Client: The target is the peptide maturation system acyl carrier-related protein from Dorea longicatena: MNEEEKLKQIIIKVGGDYEYIRAHPKEKLLGRKIGLWARDLLIIYFEIKKELNINIPENMIINGEFDTYEGIEKIVMDN

The starting nanobody, numbered sequentially along the chain, is: EVQLVESGGGVVQPGGSLRLSCVASRISSGLPFMAWYRQTPGNQRDWLATILSTGSTEYADSVKGRFTVSRDNAKNTVYLQMNSLRPEDTALYYCRDLIREYWGQGTLVTVSS

In silico complex, binder last:
Amino acid sequence: MNEEEKLKQIIIKVGGDYEYIRAHPKEKLLGRKIGLWARDLLIIYFEIKKELNINIPENMIINGEFDTYEGIEKIVMDN
Amino acid sequence: EVQLVESGGGVVQPGGSLRLSCVASRISSGLPFMAWYRQTPGNQRDWLATILSTGSTEYADSVKGRFTVSRDNAKNTVYLQMNSLRPEDTALYYCRDLIREYWGQGTLVTVSS
């Protein structure tokens, strides 16, 4: 299973609408249109670390770059 | 390496207010996702509120509308404003760094008539 397919499964696991989210990569995941919760982002964070064996830089979290599909995809693809 | 220190706990009457602080030290890059929990004797720690690095917040139903979490990134500090306190809010309150998975030592809040 490639990295993109694993990311898809993680988003589906937290109840995200993957097709909509992928089609709107700059949309805020916690915004009303996508409607994920803070706990969903936390689950996505730890699932990416575990399932993809990726070490996510803390600065990306601290700087607010882990709040859109574009930001998360960049983390996954740059590893 | 990161050390979280809670403060602001004390004794307060029902209906009163308290403001808790959580200061991070030995930190090089700032606070990520942070949360507040509380614990009563013999029970697991209960999640109360989360605040993301962007400022977005989420609350447990039991405290929604009464508690407000906020952050001051320049001071590496997270706050919990607690209003309309009830005796069942009596607990040891902890902050947590959700990304680095560190706990603070806790600060005791007692609400009694």
């Amino acid at each position: 299973m490639n990295e993109e397919e694993k990311l898809k499964q993680i988003i589906i696991k937290v109840g995200g609408d993957y097709e909509y989210i992928r089609a709107h990569p700059k949309e805020k995941l916690l915004g009303r249109k996508i409607g994920l919760w803070a706990r969903d982002l936390l689950i996505i964070y730890f699932e990416i670390k575990k399932e993809l064996n990726i070490n996510i830089p803390e600065n990306m979290i601290i700087n607010g770059e882990f709040d859109t599909y574009e930001g998360i995809e960049k983390i996954v693809m740059d590893n | 390496e990161v050390q979280l220190v809670e403060s602001g706990g004390g004794v307060v009457q029902p209906g009163g207010s308290l403001r808790l602080s959580c200061v991070a030290s030995r930190i090089s890059s700032g606070l990520p996702f942070m949360a507040w929990y509380r614990q009563t004797p013999g029970n697991q720690r209960d999640w109360l509120a989360t605040i993301l690095s962007t400022g977005s917040t989420e609350y447990a139903d039991s405290v929604k509308g009464r508690f407000t979490v906020s952050r001051d990134n320049a001071k590496n500090t997270v706050y919990l404003q607690m209003n309309s306190l009830r005796p069942e809010d009596t607990a040891l309150y902890y902050c947590r760094d959700l990304i680095r998975e560190y706990w603070g030592q806790g600060t005791l809040v007692t609400v009694s008539s």

Consultant: All the structures and outcomes here are computed predictions, and none has been measured experimentally.

Client: Does F33Y/E58F/L98Y weaken or strengthen this binder's predicted grip?

Consultant: It weakens it greatly in the prediction, leaving no reliable pose. Originally, binder F33 in CDR1 rests against target I61, and L98 in CDR3 against target L42. The binder's E58, in CDR2, hydrogen-bonds to the backbone of target A38 and R39 and forms a salt bridge with R39. Tyrosines add hydroxyls at hydrophobic contacts, and phenylalanine has no hydrogen-bonding group, but their effects cannot be separated. The starting design remains the current lead.

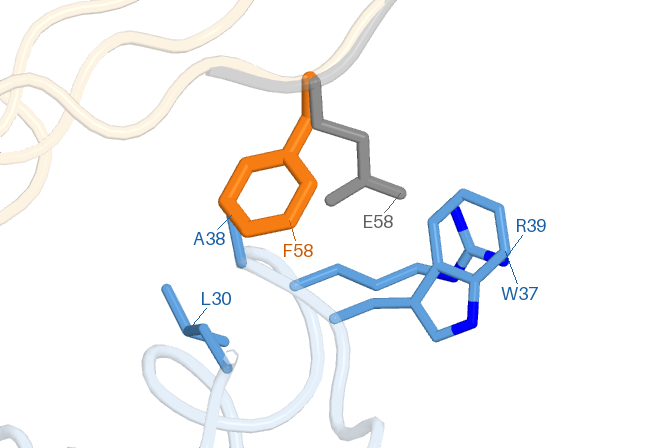
E58F laid onto the earlier pose near target L30, W37, A38 and R39, with the old side chain gray, the new one orange and target residues blue. Throughout, dashed lines are the polar contacts of just the one model drawn; the text goes by what most predictions agree on, which may be fewer bonds.

Client: Explain whether the G30R variant gains or loses affinity compared with the current lead.

Consultant: It loses a great deal of predicted affinity. Binder G30 in CDR1 only grazes target I62, and with arginine the complex has no dependable structure. So faint a contact doesn't explain the loss.

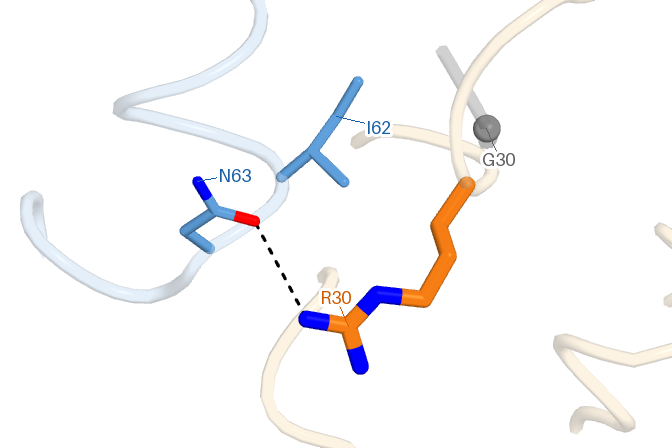
G30R beside target I62 and N63.

Client: So if I introduce F33Y/S53K/E58N, does binding go down?

Consultant: Yes, predicted binding drops sharply, and the binder's placement becomes uncertain. Its S53, in CDR2, lies against target I62 and hydrogen-bonds to the backbone of I61. Lysine may be too long for that spot, and asparagine too short to reach the partners of binder E58. The F33Y hydroxyl could also contribute.

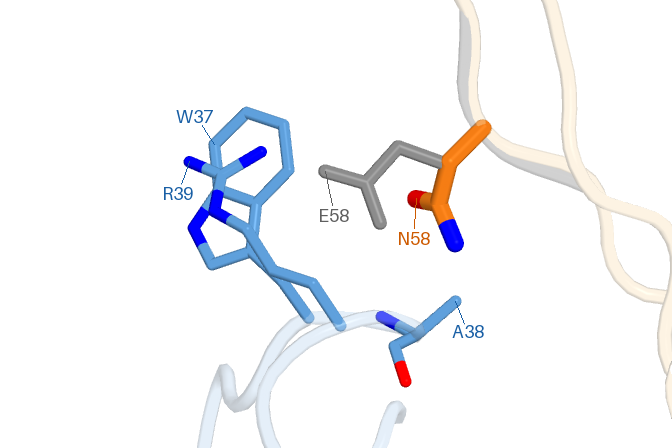
E58N laid onto the earlier pose, near target W37, A38 and R39.

Client: Should I expect S29W/S53I/E58Q to boost binding?

Consultant: No, expect essentially no change in predicted binding. Binder S29 in CDR1 only brushes the target's E58 and I62, whereas tryptophan hydrogen-bonds to that glutamate and lies against it, I61 and I62. Binder I53 keeps the I62 contact but loses serine's hydrogen bond. Binder Q58 gives up the R39 salt bridge, touches target L30 and W37, and bonds to the backbone of L36 and A38. Gains and losses may cancel, and the current lead stays.

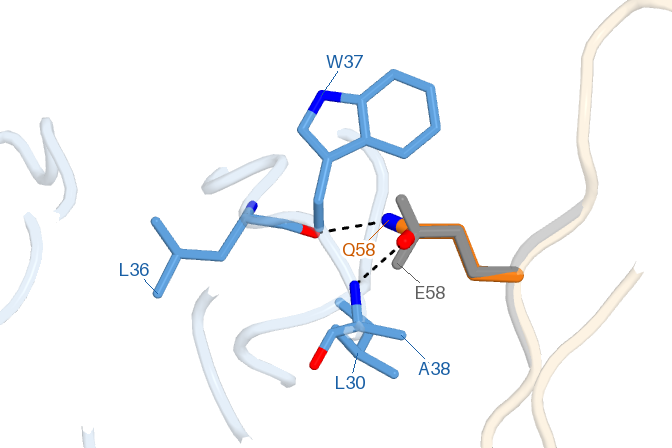
E58Q near target L30, L36, W37 and A38, with the old binder laid onto the new pose.

Client: Would the P32R/R100L/E101M variant bind more weakly than the current lead, or more strongly?

Consultant: Much more weakly, the prediction suggests, with no trustworthy pose. Binder P32 skims target I61 and I62. In CDR3, R100 forms a salt bridge with the target's E58, and E101 leans on target F46. Leucine cannot keep that charge pair, and replacing proline may loosen CDR1, though neither mutation is isolated.

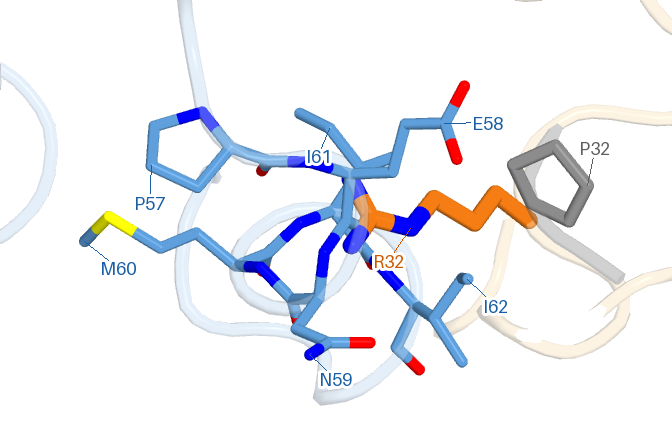
P32R laid onto the earlier pose, beside target residues P57 through I62.

Client: Could you advise whether F33E/S53D/R100K weakens or strengthens the grip?

Consultant: It severely weakens the predicted grip, and no clear pose emerges. Lysine preserves the positive charge facing the target's E58. The other mutations put acids where binder F33 and S53 meet target I61 and I62, and burying charge against hydrophobic side chains is a plausible cost.

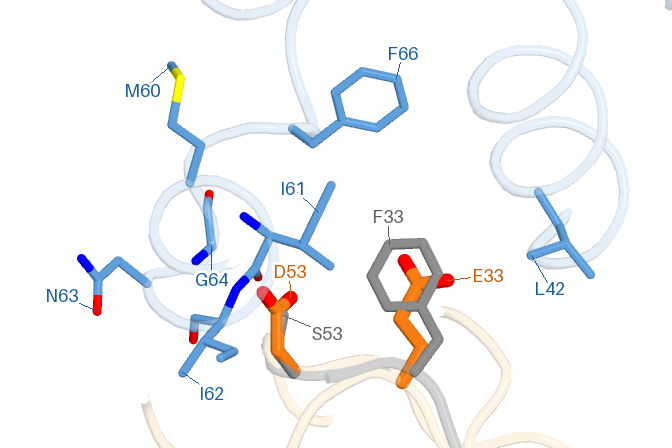
F33E and S53D laid onto the earlier pose, near target L42, I61, I62 and F66.

Client: Does the G30Y variant gain or lose affinity against the current lead?

Consultant: It loses heavily in predicted affinity. An aromatic ring might in principle extend glycine's faint contact with target I62, but no settled complex appears. Perhaps the loop, in these surroundings, cannot accommodate a large side chain.

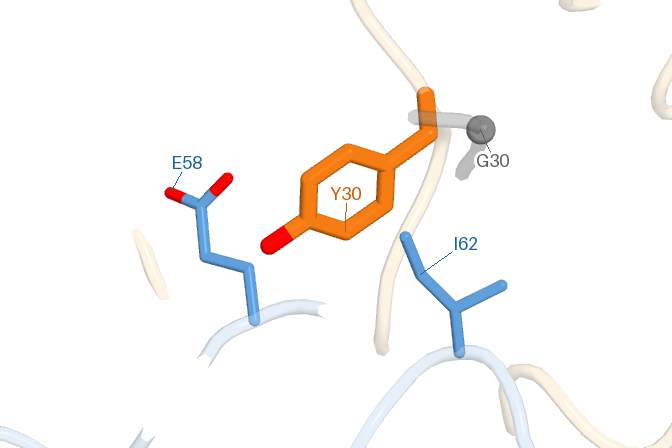
G30Y near target E58 and I62.

Client: If I introduce S29G/T50R/S53D, does binding go down?

Consultant: Yes, computed binding falls steeply, without a credible pose. Binder S29 makes only glancing contacts, as does T50 in CDR2 with target A38. Arginine could crowd that small alanine, while aspartate at binder 53 again brings charge toward target I62 and the I61 backbone. Either is a possible cause.

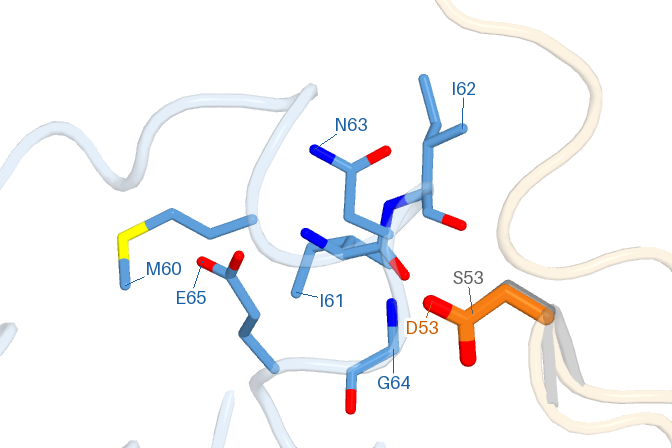
S53D laid onto the earlier pose, beside target residues M60 through E65.

Client: Should I expect a boost from G30F/L31I/E101M?

Consultant: No, expect a large decline in modelled binding, with the pose unresolved. Binder G30 and L31 both lie at the fringe of target I62, and E101 touches target F46. Methionine ought to suit an aromatic neighbour, so suspicion falls on reshaping CDR1, but the contacts don't decide it.

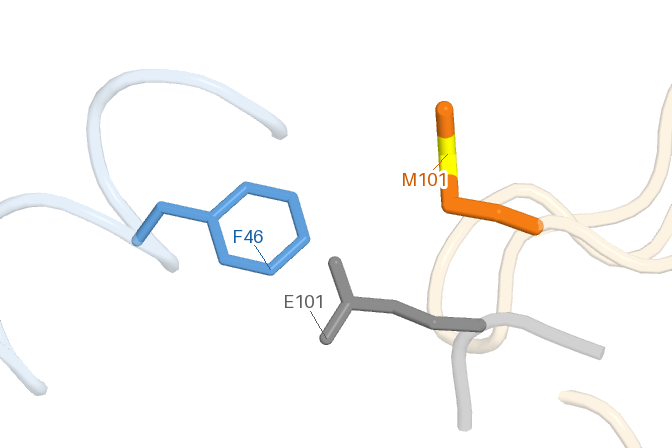
E101M next to target F46.

Client: Would E58Q alone bind more weakly than the current lead, or more strongly?

Consultant: More strongly, according to the prediction. Glutamine surrenders the salt bridge with target R39, keeps contact with W37 and adds L30. Its backbone partners on the target shift from A38 and R39 to L36 and A38. An amide can donate as well as accept hydrogen bonds, and probably sits more comfortably than a charge beside these hydrophobic residues.

Elsewhere, binder F33 reaches target F66, W47 meets target W37, and S29 hydrogen-bonds to the target's E58, although a few other contacts fade. This variant becomes the current lead, and it suggests that S29W/S53I together offset the benefit earlier.

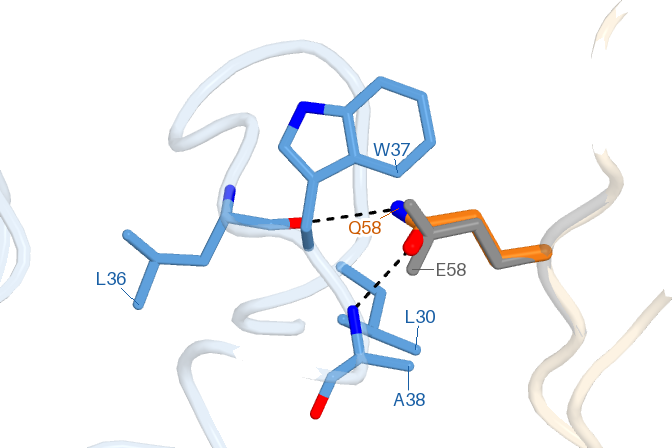
E58Q with target L30, L36, W37 and A38, the old binder laid onto the new pose.

Client: Does L52I/S56Y/L98Y weaken or strengthen the grip of that new lead?

Consultant: It weakens the modelled grip drastically, leaving the placement in doubt. In CDR2, L52 nestles against target L30, L41 and D67, and S56 hydrogen-bonds to D67. Binder L98 touches target L42. Two bulky tyrosines may disrupt that bond and crowd the leucine contact, but the share of each mutation is unknown.

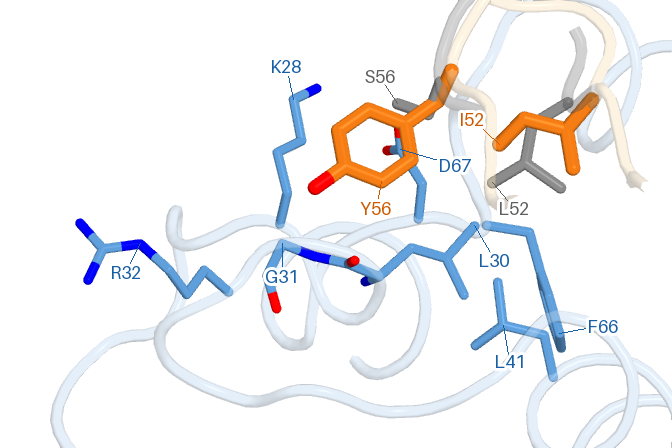
L52I and S56Y near target K28, L30, L41, F66 and D67.

Client: Explain whether S29A/P32W/S56Q gains or loses affinity.

Consultant: It loses substantially in predicted affinity. Binder A29 still touches the target's E58 but drops serine's hydrogen bond. Binder Q56 loses the bond to target D67, only brushing it, K28 and L30. Tryptophan at 32 covers target E58, I61 and I62 more fully than proline does, yet binder F33 leaves target F66, and T54 leaves target G64 and D67. The added bulk apparently fails to repay those losses.

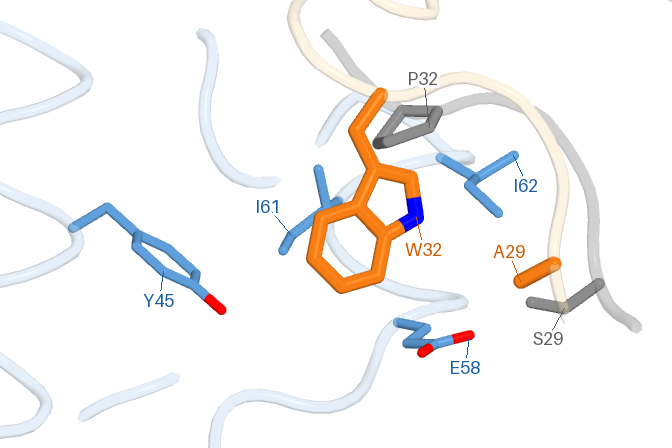
P32W and S29A near target Y45, E58, I61 and I62.

Client: So if I introduce G30R now, with E58Q in place, does binding go down?

Consultant: Yes, predicted binding again plunges. The glycine's light touch on target I62 gives way to an undetermined pose, so E58Q is not enough to make this arginine acceptable.

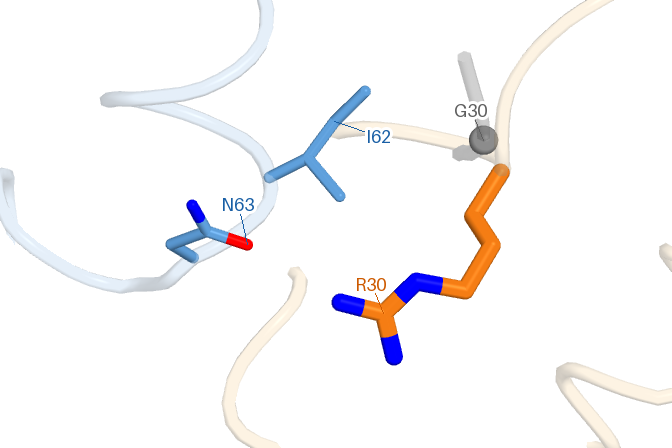
G30R next to target I62 and N63.

Client: Should I expect G55D to boost binding?

Consultant: No, expect about the same predicted binding. Neither glycine nor aspartate at this CDR2 position makes a lasting target contact, which fits the lack of effect. The current lead is unchanged.

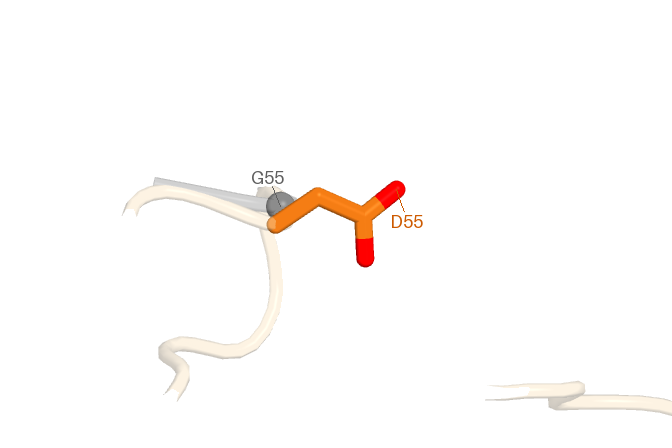
G55D, with no target residue close enough to be drawn.

Client: Would S29R/R100I/E101T bind more weakly than the current lead, or more strongly?

Consultant: Far more weakly, by prediction, with no convincing pose. Binder S29 and R100 both engage the target's E58, through a hydrogen bond and a salt bridge, and E101 meets target F46. Isoleucine removes the salt bridge, and there is no sign that an arginine at 29 replaces it.

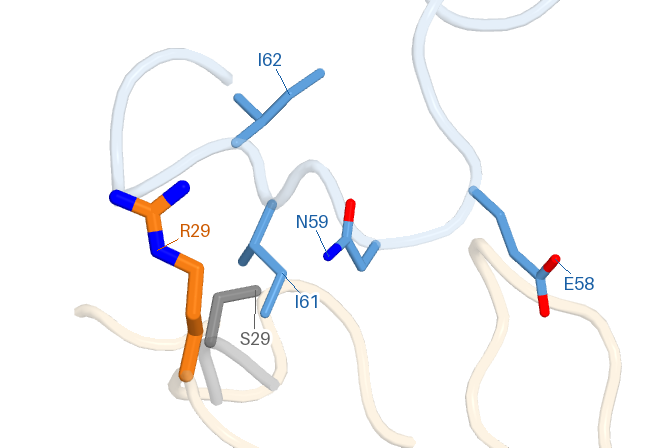
S29R beside target E58, N59, I61 and I62.

Client: Could you advise whether T50H/S53M/S56Y weakens or strengthens the grip?

Consultant: It markedly weakens the computed grip, and the binder finds no definite position. Binder T50 sits against target A38, while S53 and S56 hydrogen-bond to the target's I61 backbone and D67 respectively. Enlarging all three small residues may overfill this face of CDR2.

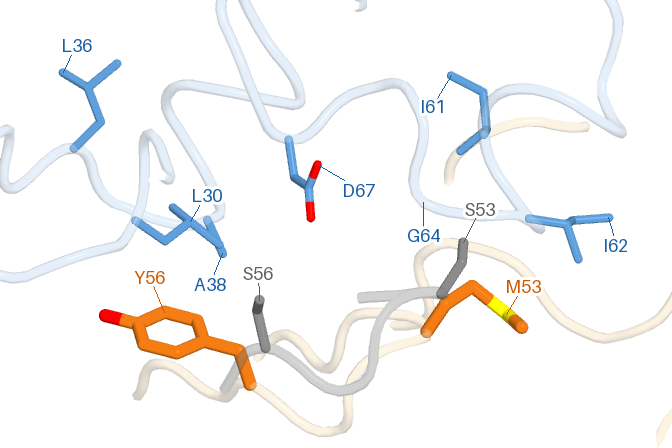
S53M and S56Y near target L30, A38, I61, I62 and D67.

Client: Does G30R/L52I/G55D gain or lose affinity compared with the current lead?

Consultant: It gains a great deal of predicted affinity and becomes the current lead. Where glycine only grazed target I62, binder R30 lies along target E58, N59 and I62, hydrogen-bonding to N59 and, through backbone, to E58. Binder I52 keeps target L41 and trades L30 and D67 for A38. Binder P32 settles against target E58 and I61, and F33 adds target L42.

There are costs: binder D55 approaches the like-charged target D67, S29 and S53 lose their earlier hydrogen bonds, and W47 leaves target W37. Since G30R alone does badly and G55D alone changes little, the gain seems to depend on the combination. Isoleucine's branching may reseat the binder so that arginine fits, but no variant isolates L52I.

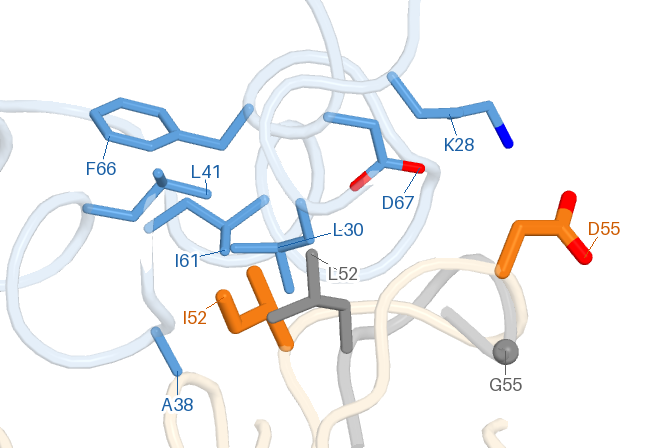
L52I and G55D near target L30, A38, L41, F66 and D67.

Client: If I introduce S29G/T57I/I99G, does binding go down?

Consultant: Yes, predicted binding drops, so the current lead stays. Binder positions 29 and 57 remain marginal, near target E58 and L30 respectively. In CDR3, I99 rests against the rings of target Y45 and F46, whereas glycine only skims L42 and F46. That lost hydrophobic contact is the likeliest cause, though binder R30 also loosens against the target's E58, and framework N73 leaves target I62.

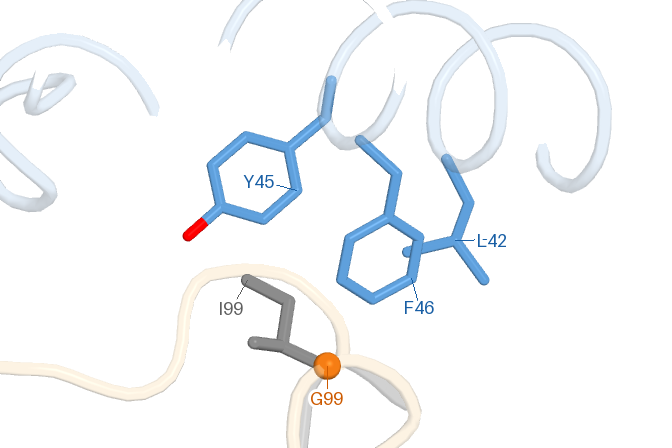
I99G near target L42, Y45 and F46.

Client: Should I expect R30P/I52F/Q58S to boost binding?

Consultant: No, expect a steep decline in predicted binding and no reliable pose. Proline lacks the reach and hydrogen-bond donors that binder R30 offers around target E58 and N59. Phenylalanine may be too large for I52's place against target A38 and L41, and serine too short to match Q58 at target W37 and A38. The blame cannot be divided.

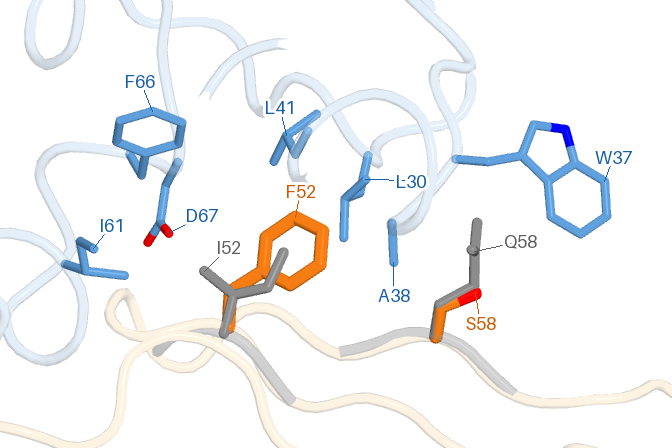
I52F and Q58S laid onto the earlier pose, near target L30, W37, A38 and L41.

Client: Which design comes out best overall?

Consultant: The one carrying G30R/L52I/G55D/E58Q, predicted to bind far better than the start, with a confidently modelled interface: EVQLVESGGGVVQPGGSLRLSCVASRISSRLPFMAWYRQTPGNQRDWLATIISTDSTQYADSVKGRFTVSRDNAKNTVYLQMNSLRPEDTALYYCRDLIREYWGQGTLVTVSS

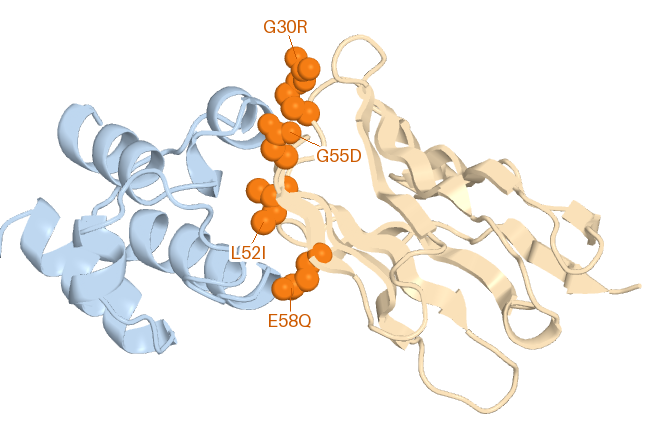
The final complex, with the target pale blue, the binder pale orange and the side chains that differ from the start as orange spheres.

Client: What does this target want from a binder?

Consultant: The predictions favor hydrophobic cover for its helical surface. Binder F33 is central, touching target L41, L42, Y45, I61 and F66. Around it, aliphatic side chains serve well: I52 against target A38 and L41, L98 against L42, and I99 against Y45 and F46.

At the edges, they favor a neutral amide at binder 58 for target W37 and the A38 backbone, the only gain traced to a single mutation. The best design also keeps compact T50 against target A38, small hydroxyls at 53 and 56 bonding to target D67, and R100 paired with the target's E58. Arginine at binder 30, reaching target E58, N59 and I62, is favored only in the company of L52I/G55D.

They argue against enlarging binder 30 on its own and, less firmly because those mutations come in groups, against charge or hydroxyls at 33, charge at 53, bulk at 32, 50, 56 or 98, and stripping the side chain from 99.